A tryptophan near the N terminus offered its broad indole ring at the site where a nanobody was modelled against isoform 2 of baculoviral IAP repeat-containing protein 5 (survivin). Every structure and binding effect described here was computed, and none was measured.

Target sequence: MGAPALPQIWQLYLKNYRIATFKNWPFLEDCACTPERMAEAGFIHCPTENEPDLAQCFFCFKELEGWEPDDNPIEEHRKHSPGCAFLTVKKQMEELTVSEFLKLDRQRAKNKIVCMIENKD

Starting nanobody: ELQLVESGGGLVQAGGSLTVSCAASGFTVSTVTMGWSRQAPGKERELVAYIFVSGLTLYEDTVKGRFTISRDNAKNTLYLQMNSLKPEDTAMYYCARVDDEYGPRLYWGQGTQVTVSG

Modelled complex:
């Protein structure tokens, strides 16, 4: 499906919006790391000229590249960012209350700030 | 110029229903996350409902099942239908536009008073 032109940050909580970020992704069939499975694990596609397969978790901001067809996105995410709270969310977005969502999003916002500090220092 | 104008508040008996409205100008309500917040006397303002750009709706536990957030894109208007009203729902109700990049930041109007008696 085609991506929205500029998704708002909160739309990335929805898997379909994460799937839509995968443009020119090489692992479409006979692979463990398809766009759907990458998005299920929380990843968005963030390609650069030098890193065409760069993916980033929308929630914890961990960046991973060098993907191979047999990589399991959830396992790679858990391995490299075991503290990511997105990996432990059991409810679908539609099932969250405002309070539950805000609690989750407060953690995302903290992760954003930490990511910015670590990259700028 | 960005404006949000709430209306439709009033006095209603417990168990009754009321719909409040928010007319928006300066932006299109369907392009951003919108919400309703409320503030009772002596209490902090709290968000009670969101509607995302996608159309996904979320509610606070205290209103879930009783309140419905919706929008009419042709009228550029946000609504909150409130059913089974309780005295605890008495508050000033504010329409909110949500900037979500670094956590929710709210821009809201002047509010409309809802008073639930009984």
């Amino acid at each position: 499906m085609g991506a929205p032109a500029l998704p708002q940050i909160w739309q990335l909580y929805l898997k379909n919006y994460r799937i839509a970020t995968f443009k020119n992704w090489p692992f479409l069939e006979d692979c463990a790391c398809t766009p759907e499975r990458m998005a299920e694990a929380g990843f968005i596609h963030c390609p650069t000229e030098n890193e065409p397969d760069l993916a980033q978790c929308f929630f914890c901001f961990k960046e991973l590249e060098g993907w191979e067809p047999d990589d399991n996105p959830i396992e790679e995410h858990r391995k490299h960012s075991p503290g990511c709270a997105f990996l432990t969310v059991k409810k679908q977005m539609e099932e969250l209350t405002v309070s539950e969502f805000l609690k989750l999003d407060r953690q995302r916002a903290k992760n954003k700030i930490v990511c910015m500090i670590e990259n700028k220092d | 110029e960005l404006q949000l104008v709430e209306s439709g508040g009033g006095l209603v008996q417990a168990g009754g229903s009321l719909t409040v409205s928010c007319a928006a100008s300066g932006f299109t309500v369907s392009t951003v996350t919108m919400g309703w917040s409320r503030q009772a006397p002596g209490k902090e303002r709290e968000l009670v409902a969101y509607i995302f750009v996608s159309g996904l709706t979320l509610y606070e536990d205290t209103v879930k099942g009783r309140f419905t957030i919706s929008r009419d894109n042709a009228k550029n208007t946000l609504y909150l239908q409130m059913n089974s009203l309780k005295p605890e729902d008495t508050a000033m109700y504010y329409c909110a536009r949500v900037d979500d990049e670094y956590g929710p930041r709210l821009y809201w109007g002047q509010g409309t008073q809802v008073t639930v008696s009984g």

Numbering runs sequentially along each chain and follows no antibody scheme. The tryptophan, target W10, was surrounded by binder T33 in CDR1, Y50 and F52 in CDR2, and V98, D100 and P104 in CDR3. Each variant was made from the best design so far, called the parent sequence, and compared with it.

With the paired swaps T33S and Y50E, predicted binding suffered severely. Both original residues had touched target W10, and Y50 had also reached target V98 and L102. The variant could not be placed reliably. A carboxylate on this nonpolar patch was a plausible cause, although the two swaps were not separated.

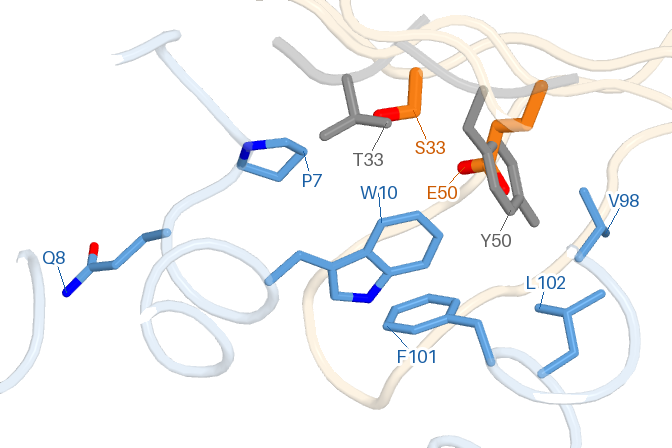
T33S and Y50E near target W10, V98, F101 and L102, with old side chains gray, new ones orange and target residues blue. Here and below, any dashes link polar atoms that lie close in one sampled model; the discussion ignores those that don't recur across predictions.

Under D100R, the computed affinity moved sharply downward. The CDR3 aspartate had rested against target I9 and W10 and hydrogen-bonded to the W10 backbone, while its own backbone bonded to target R108. With arginine, no dependable binding geometry emerged. A long cation probably could not replace a short hydrogen-bond acceptor.

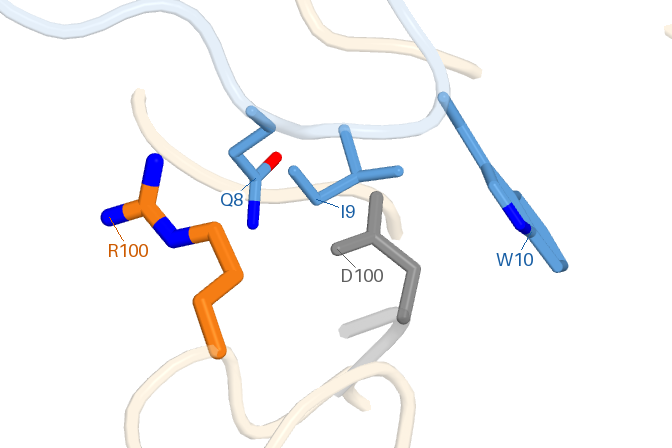
D100R, laid onto the parent's pose, beside target Q8, I9 and W10.

Computationally, the binder carrying F52V bound far less favorably than the parent sequence. The phenyl ring had bridged target W10 and F101, and without it the binder's placement became uncertain. Valine was presumably too short to span the two aromatic residues.

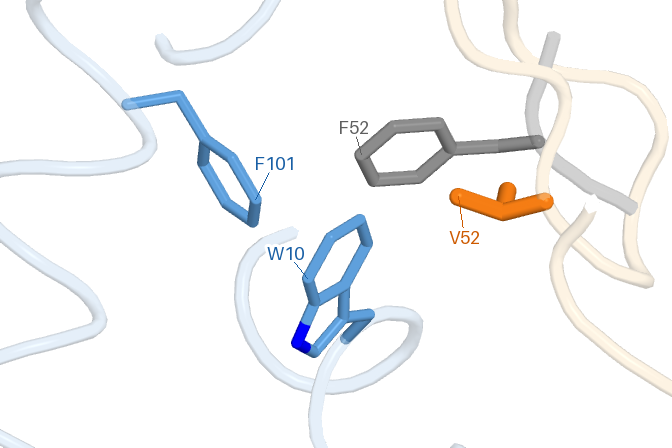
F52V with target W10 and F101.

The T33V variant's predicted affinity was roughly maintained. Valine, similar in shape to threonine, still lay against target W10, suggesting that the hydroxyl was dispensable. Elsewhere, the backbone of binder S54 gained a hydrogen bond to target Y17, while that of binder D100 lost its bond to target R108. The swap was not kept.

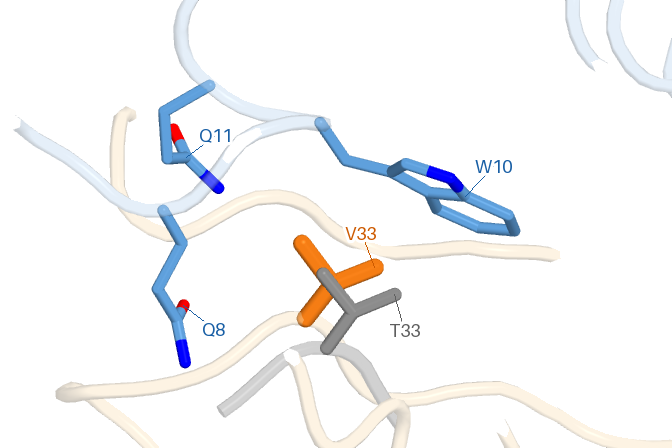
T33V with target Q8, W10 and Q11.

The L56H variant's affinity was estimated to be lower than that of the parent sequence. This CDR2 leucine had leaned on target M93 and E94, whereas histidine only grazed E94. The more polar imidazole seemed a poor partner for methionine.

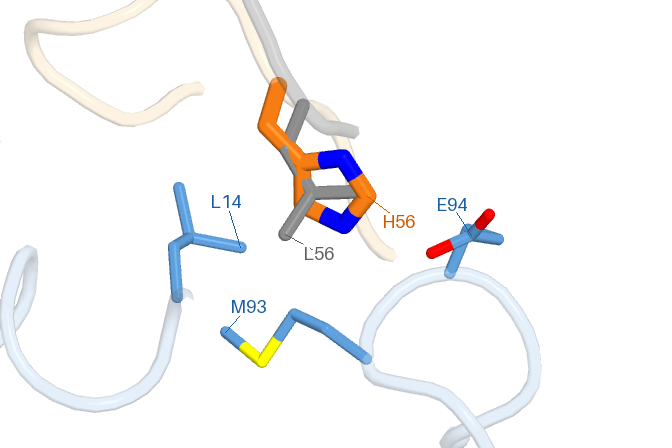
L56H with target L14, M93 and E94.

At the same position, L56F raised predicted binding. Phenylalanine kept the contacts with target M93 and E94 and extended to target L14, while binder L58 picked up target L96. A larger nonpolar surface apparently filled this patch better. The variant became the parent sequence.

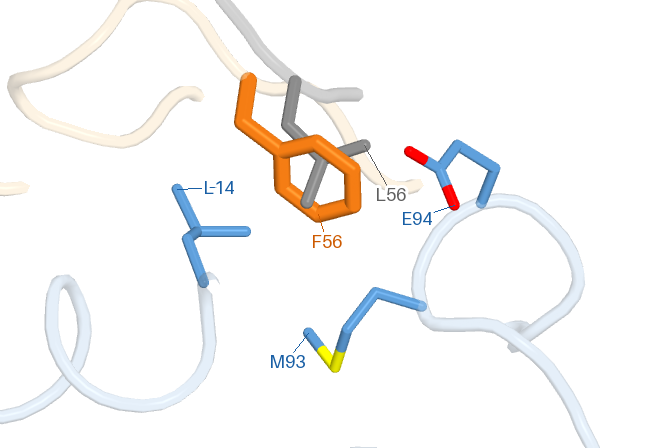
L56F with target L14, M93 and E94.

With Y50V and Y102F together, modelled binding improved. In CDR2, V50 still met target W10 and V98 but no longer reached L102. In CDR3, F102 retained target M116 and gave up K112. Each swap removed a hydroxyl near nonpolar side chains, which may have helped, but the contacts did not explain the gain and neither swap could be credited alone. Both were carried forward.

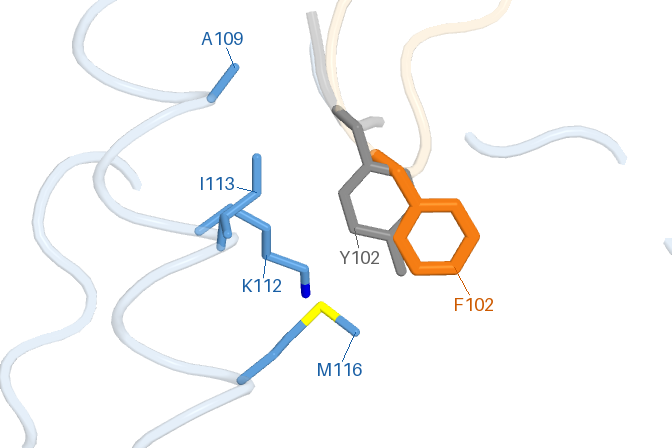
Y102F with target A109, K112, I113 and M116.

Under Y59E and D99W, the expected affinity fell steeply, and no reliable complex was obtained. Binder Y59 in CDR2 had shared a backbone-to-backbone hydrogen bond with target V98, while binder D99 in CDR3 had made no consistent target contact. Neither side chain had an evident partner on the target, so one or both swaps may have disturbed the binder's own loops.

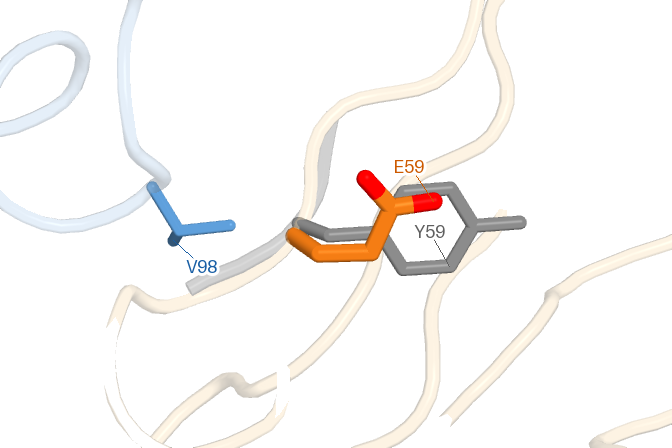
Y59E with target V98.

In the calculations, the binder carrying F56V bound much less favorably than the parent sequence. Valine kept target E94 but lost L14 and M93. Binder L58 shifted from target L96 to E94, and binder V50 and D61 lost target V98 and T97, respectively. A nonpolar residue at position 56 apparently needed reach as well.

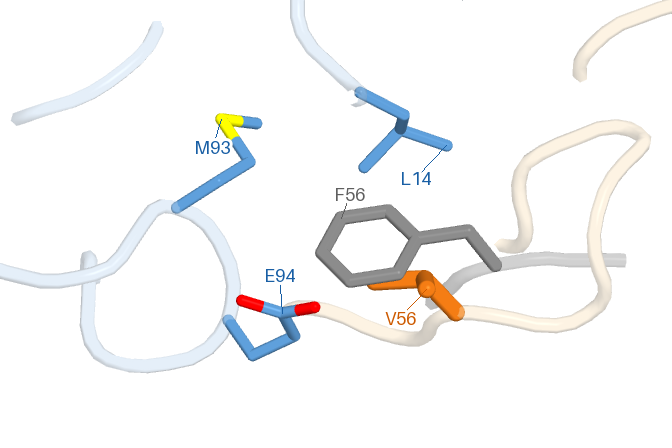
F56V with target L14, M93 and E94.

The F52I variant's predicted affinity decreased. In this parent sequence, F52 touched target W10, M93 and F101. Isoleucine held W10 and met Q11 but missed the other two. Together with the valine result, this suggested that a branched aliphatic group could not match the span of the flat ring.

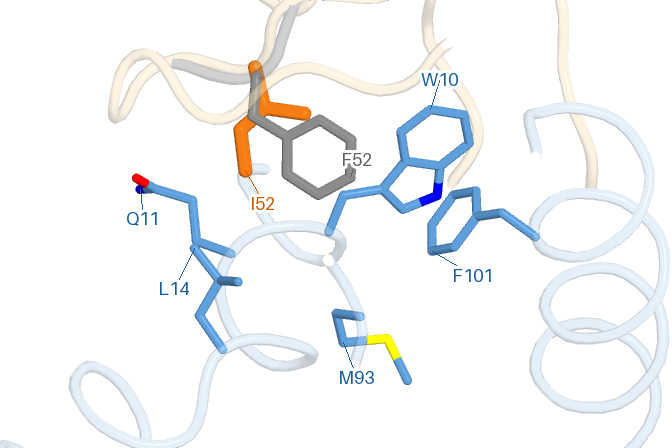
F52I with target W10, Q11, L14, M93 and F101.

The F102V variant's affinity was estimated to lie below that of the parent sequence. Phenylalanine had rested on target M116, whereas valine merely brushed R108, A109 and I113 along the same helix. The smaller side chain probably covered too little of that surface.

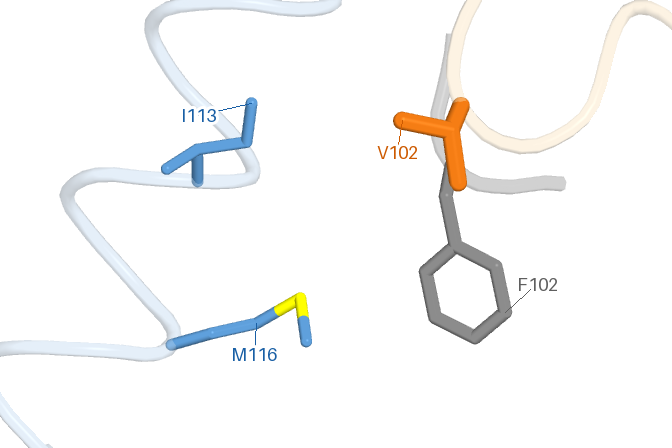
F102V with target I113 and M116.

Here the binder swaps V50I and V98M lowered computed binding. I50 kept target V98 but traded W10 for F101, M98 stayed on target W10, and binder F52 lost target M93. Added bulk may have unsettled the packing around the tryptophan, though either swap could have been responsible.

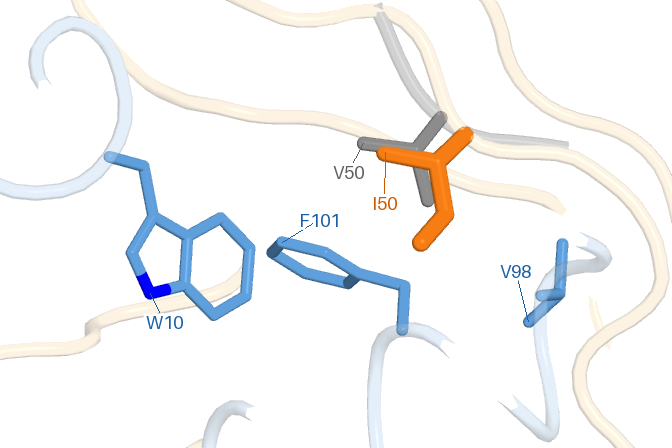
V50I with target W10, V98 and F101.

As for F102W, predicted binding was essentially unaffected. The indole kept target M116 and added K112, which also gained a hydrogen bond with the backbone of binder E101. The extra contacts brought no clear benefit, and phenylalanine stayed.

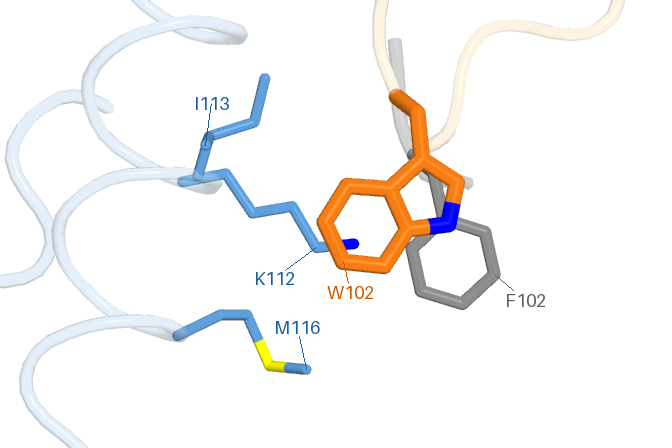
F102W with target K112, I113 and M116.

Under F56Y and D100N, the modelled affinity moved far downward. Y56 still lay against target L14 and M93 and now hydrogen-bonded to the backbone of M93 and E94, while binder L58 lost target L96. N100 remained against target I9 and W10 and bonded through its backbone to target R108, but lacked the aspartate's hydrogen bonds to the I9 and W10 backbone. A carboxylate suits the exposed amides at the start of a helix, so its loss may have been costly. Burial of the tyrosine hydroxyl could also have been to blame.

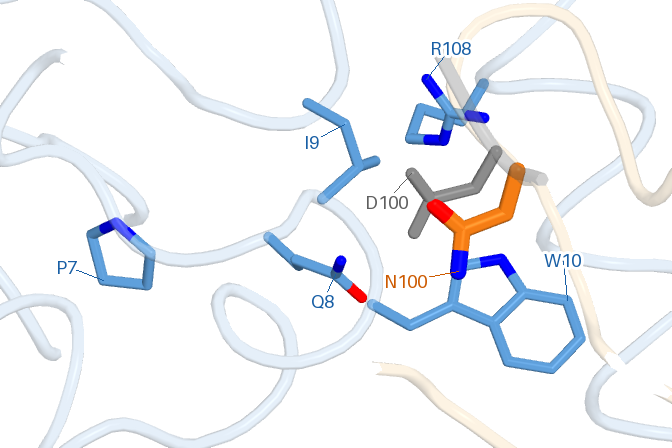
D100N with target P7, Q8, I9, W10 and R108.

Computationally, the binder carrying V50F and V98L bound unfavorably compared with the parent sequence. F50 added target L102 to W10 and V98, L98 remained on target W10, and binder S54 gained a hydrogen bond to target Q11. However, binder L47 lost target V98, and binder F52 lost target M93. Enlarging both positions again appeared to crowd their neighbors, with neither swap isolated.

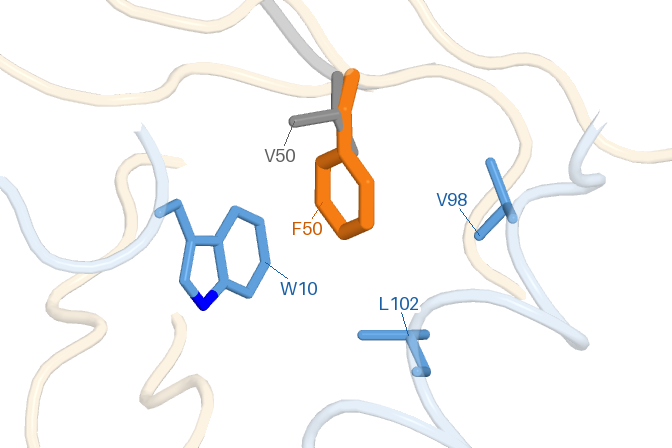
V50F with target W10, V98 and L102.

The F102L variant's expected affinity was about maintained, and the swap was not adopted. Leucine only skimmed target A109, K112 and M116, where phenylalanine had sat against M116. An aromatic ring thus seemed unnecessary, although such light contacts did not fully explain why leucine fared better than valine.

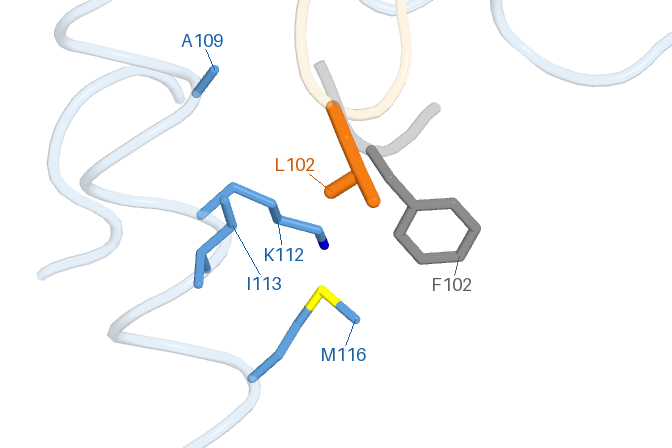
F102L with target A109, K112, I113 and M116.

The V53P variant's affinity was estimated to be higher than that of the parent sequence. Proline touched target Q8 and Q11, as valine had. Binder S54 gained a hydrogen bond to Q11, while binder V50 and F52 lost target V98 and M93, respectively. These exchanges did not account for the gain, but proline may have stiffened CDR2 in a suitable shape. The swap was kept.

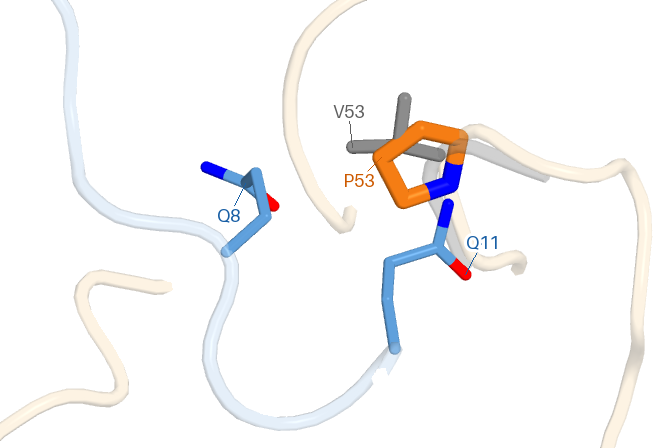
V53P with target Q8 and Q11.

The best design combined Y50V, V53P, L56F and Y102F, and was predicted to bind far better than the starting nanobody, with a confidently modelled interface.

Final sequence: ELQLVESGGGLVQAGGSLTVSCAASGFTVSTVTMGWSRQAPGKERELVAVIFPSGFTLYEDTVKGRFTISRDNAKNTLYLQMNSLKPEDTAMYYCARVDDEFGPRLYWGQGTQVTVSG

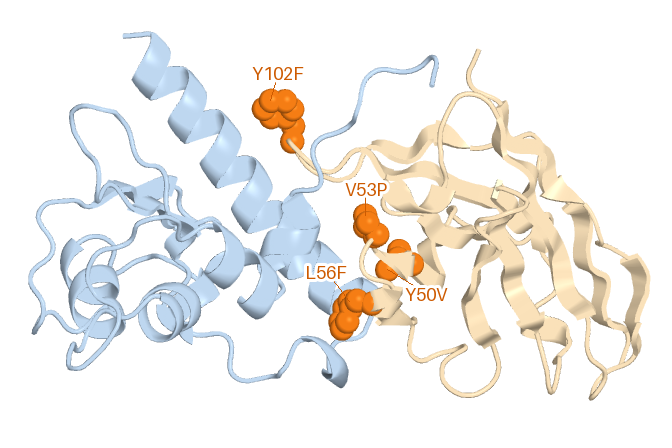
The whole final complex, with the target pale blue, the binder pale orange and the side chains changed from the start as orange spheres.

The predictions favored a binder that enclosed target W10 and covered the nonpolar surface beside it. Phenylalanine served best at binder position 52, spanning target W10 and F101, and at position 56, reaching target L14 and M93. Aspartate was preferred at binder position 100, bonded to the backbone of target I9 and W10, and proline at 53. Position 102 accepted phenylalanine, tryptophan or leucine near target M116, and position 33 accepted threonine or valine. Compact valines suited binder positions 50 and 98, though that evidence came only from paired swaps. The hydrogen bonds from binder Y59 and E60 to target V98 and S99 were present in both the starting and final designs.

The predictions disfavored branched aliphatic residues at 52, histidine or valine at 56, valine at 102, arginine at 100, and enlarging 50 and 98 together. The pairs T33S with Y50E, Y59E with D99W, and F56Y with D100N were also strongly disfavored, although the cost could not be assigned within any pair.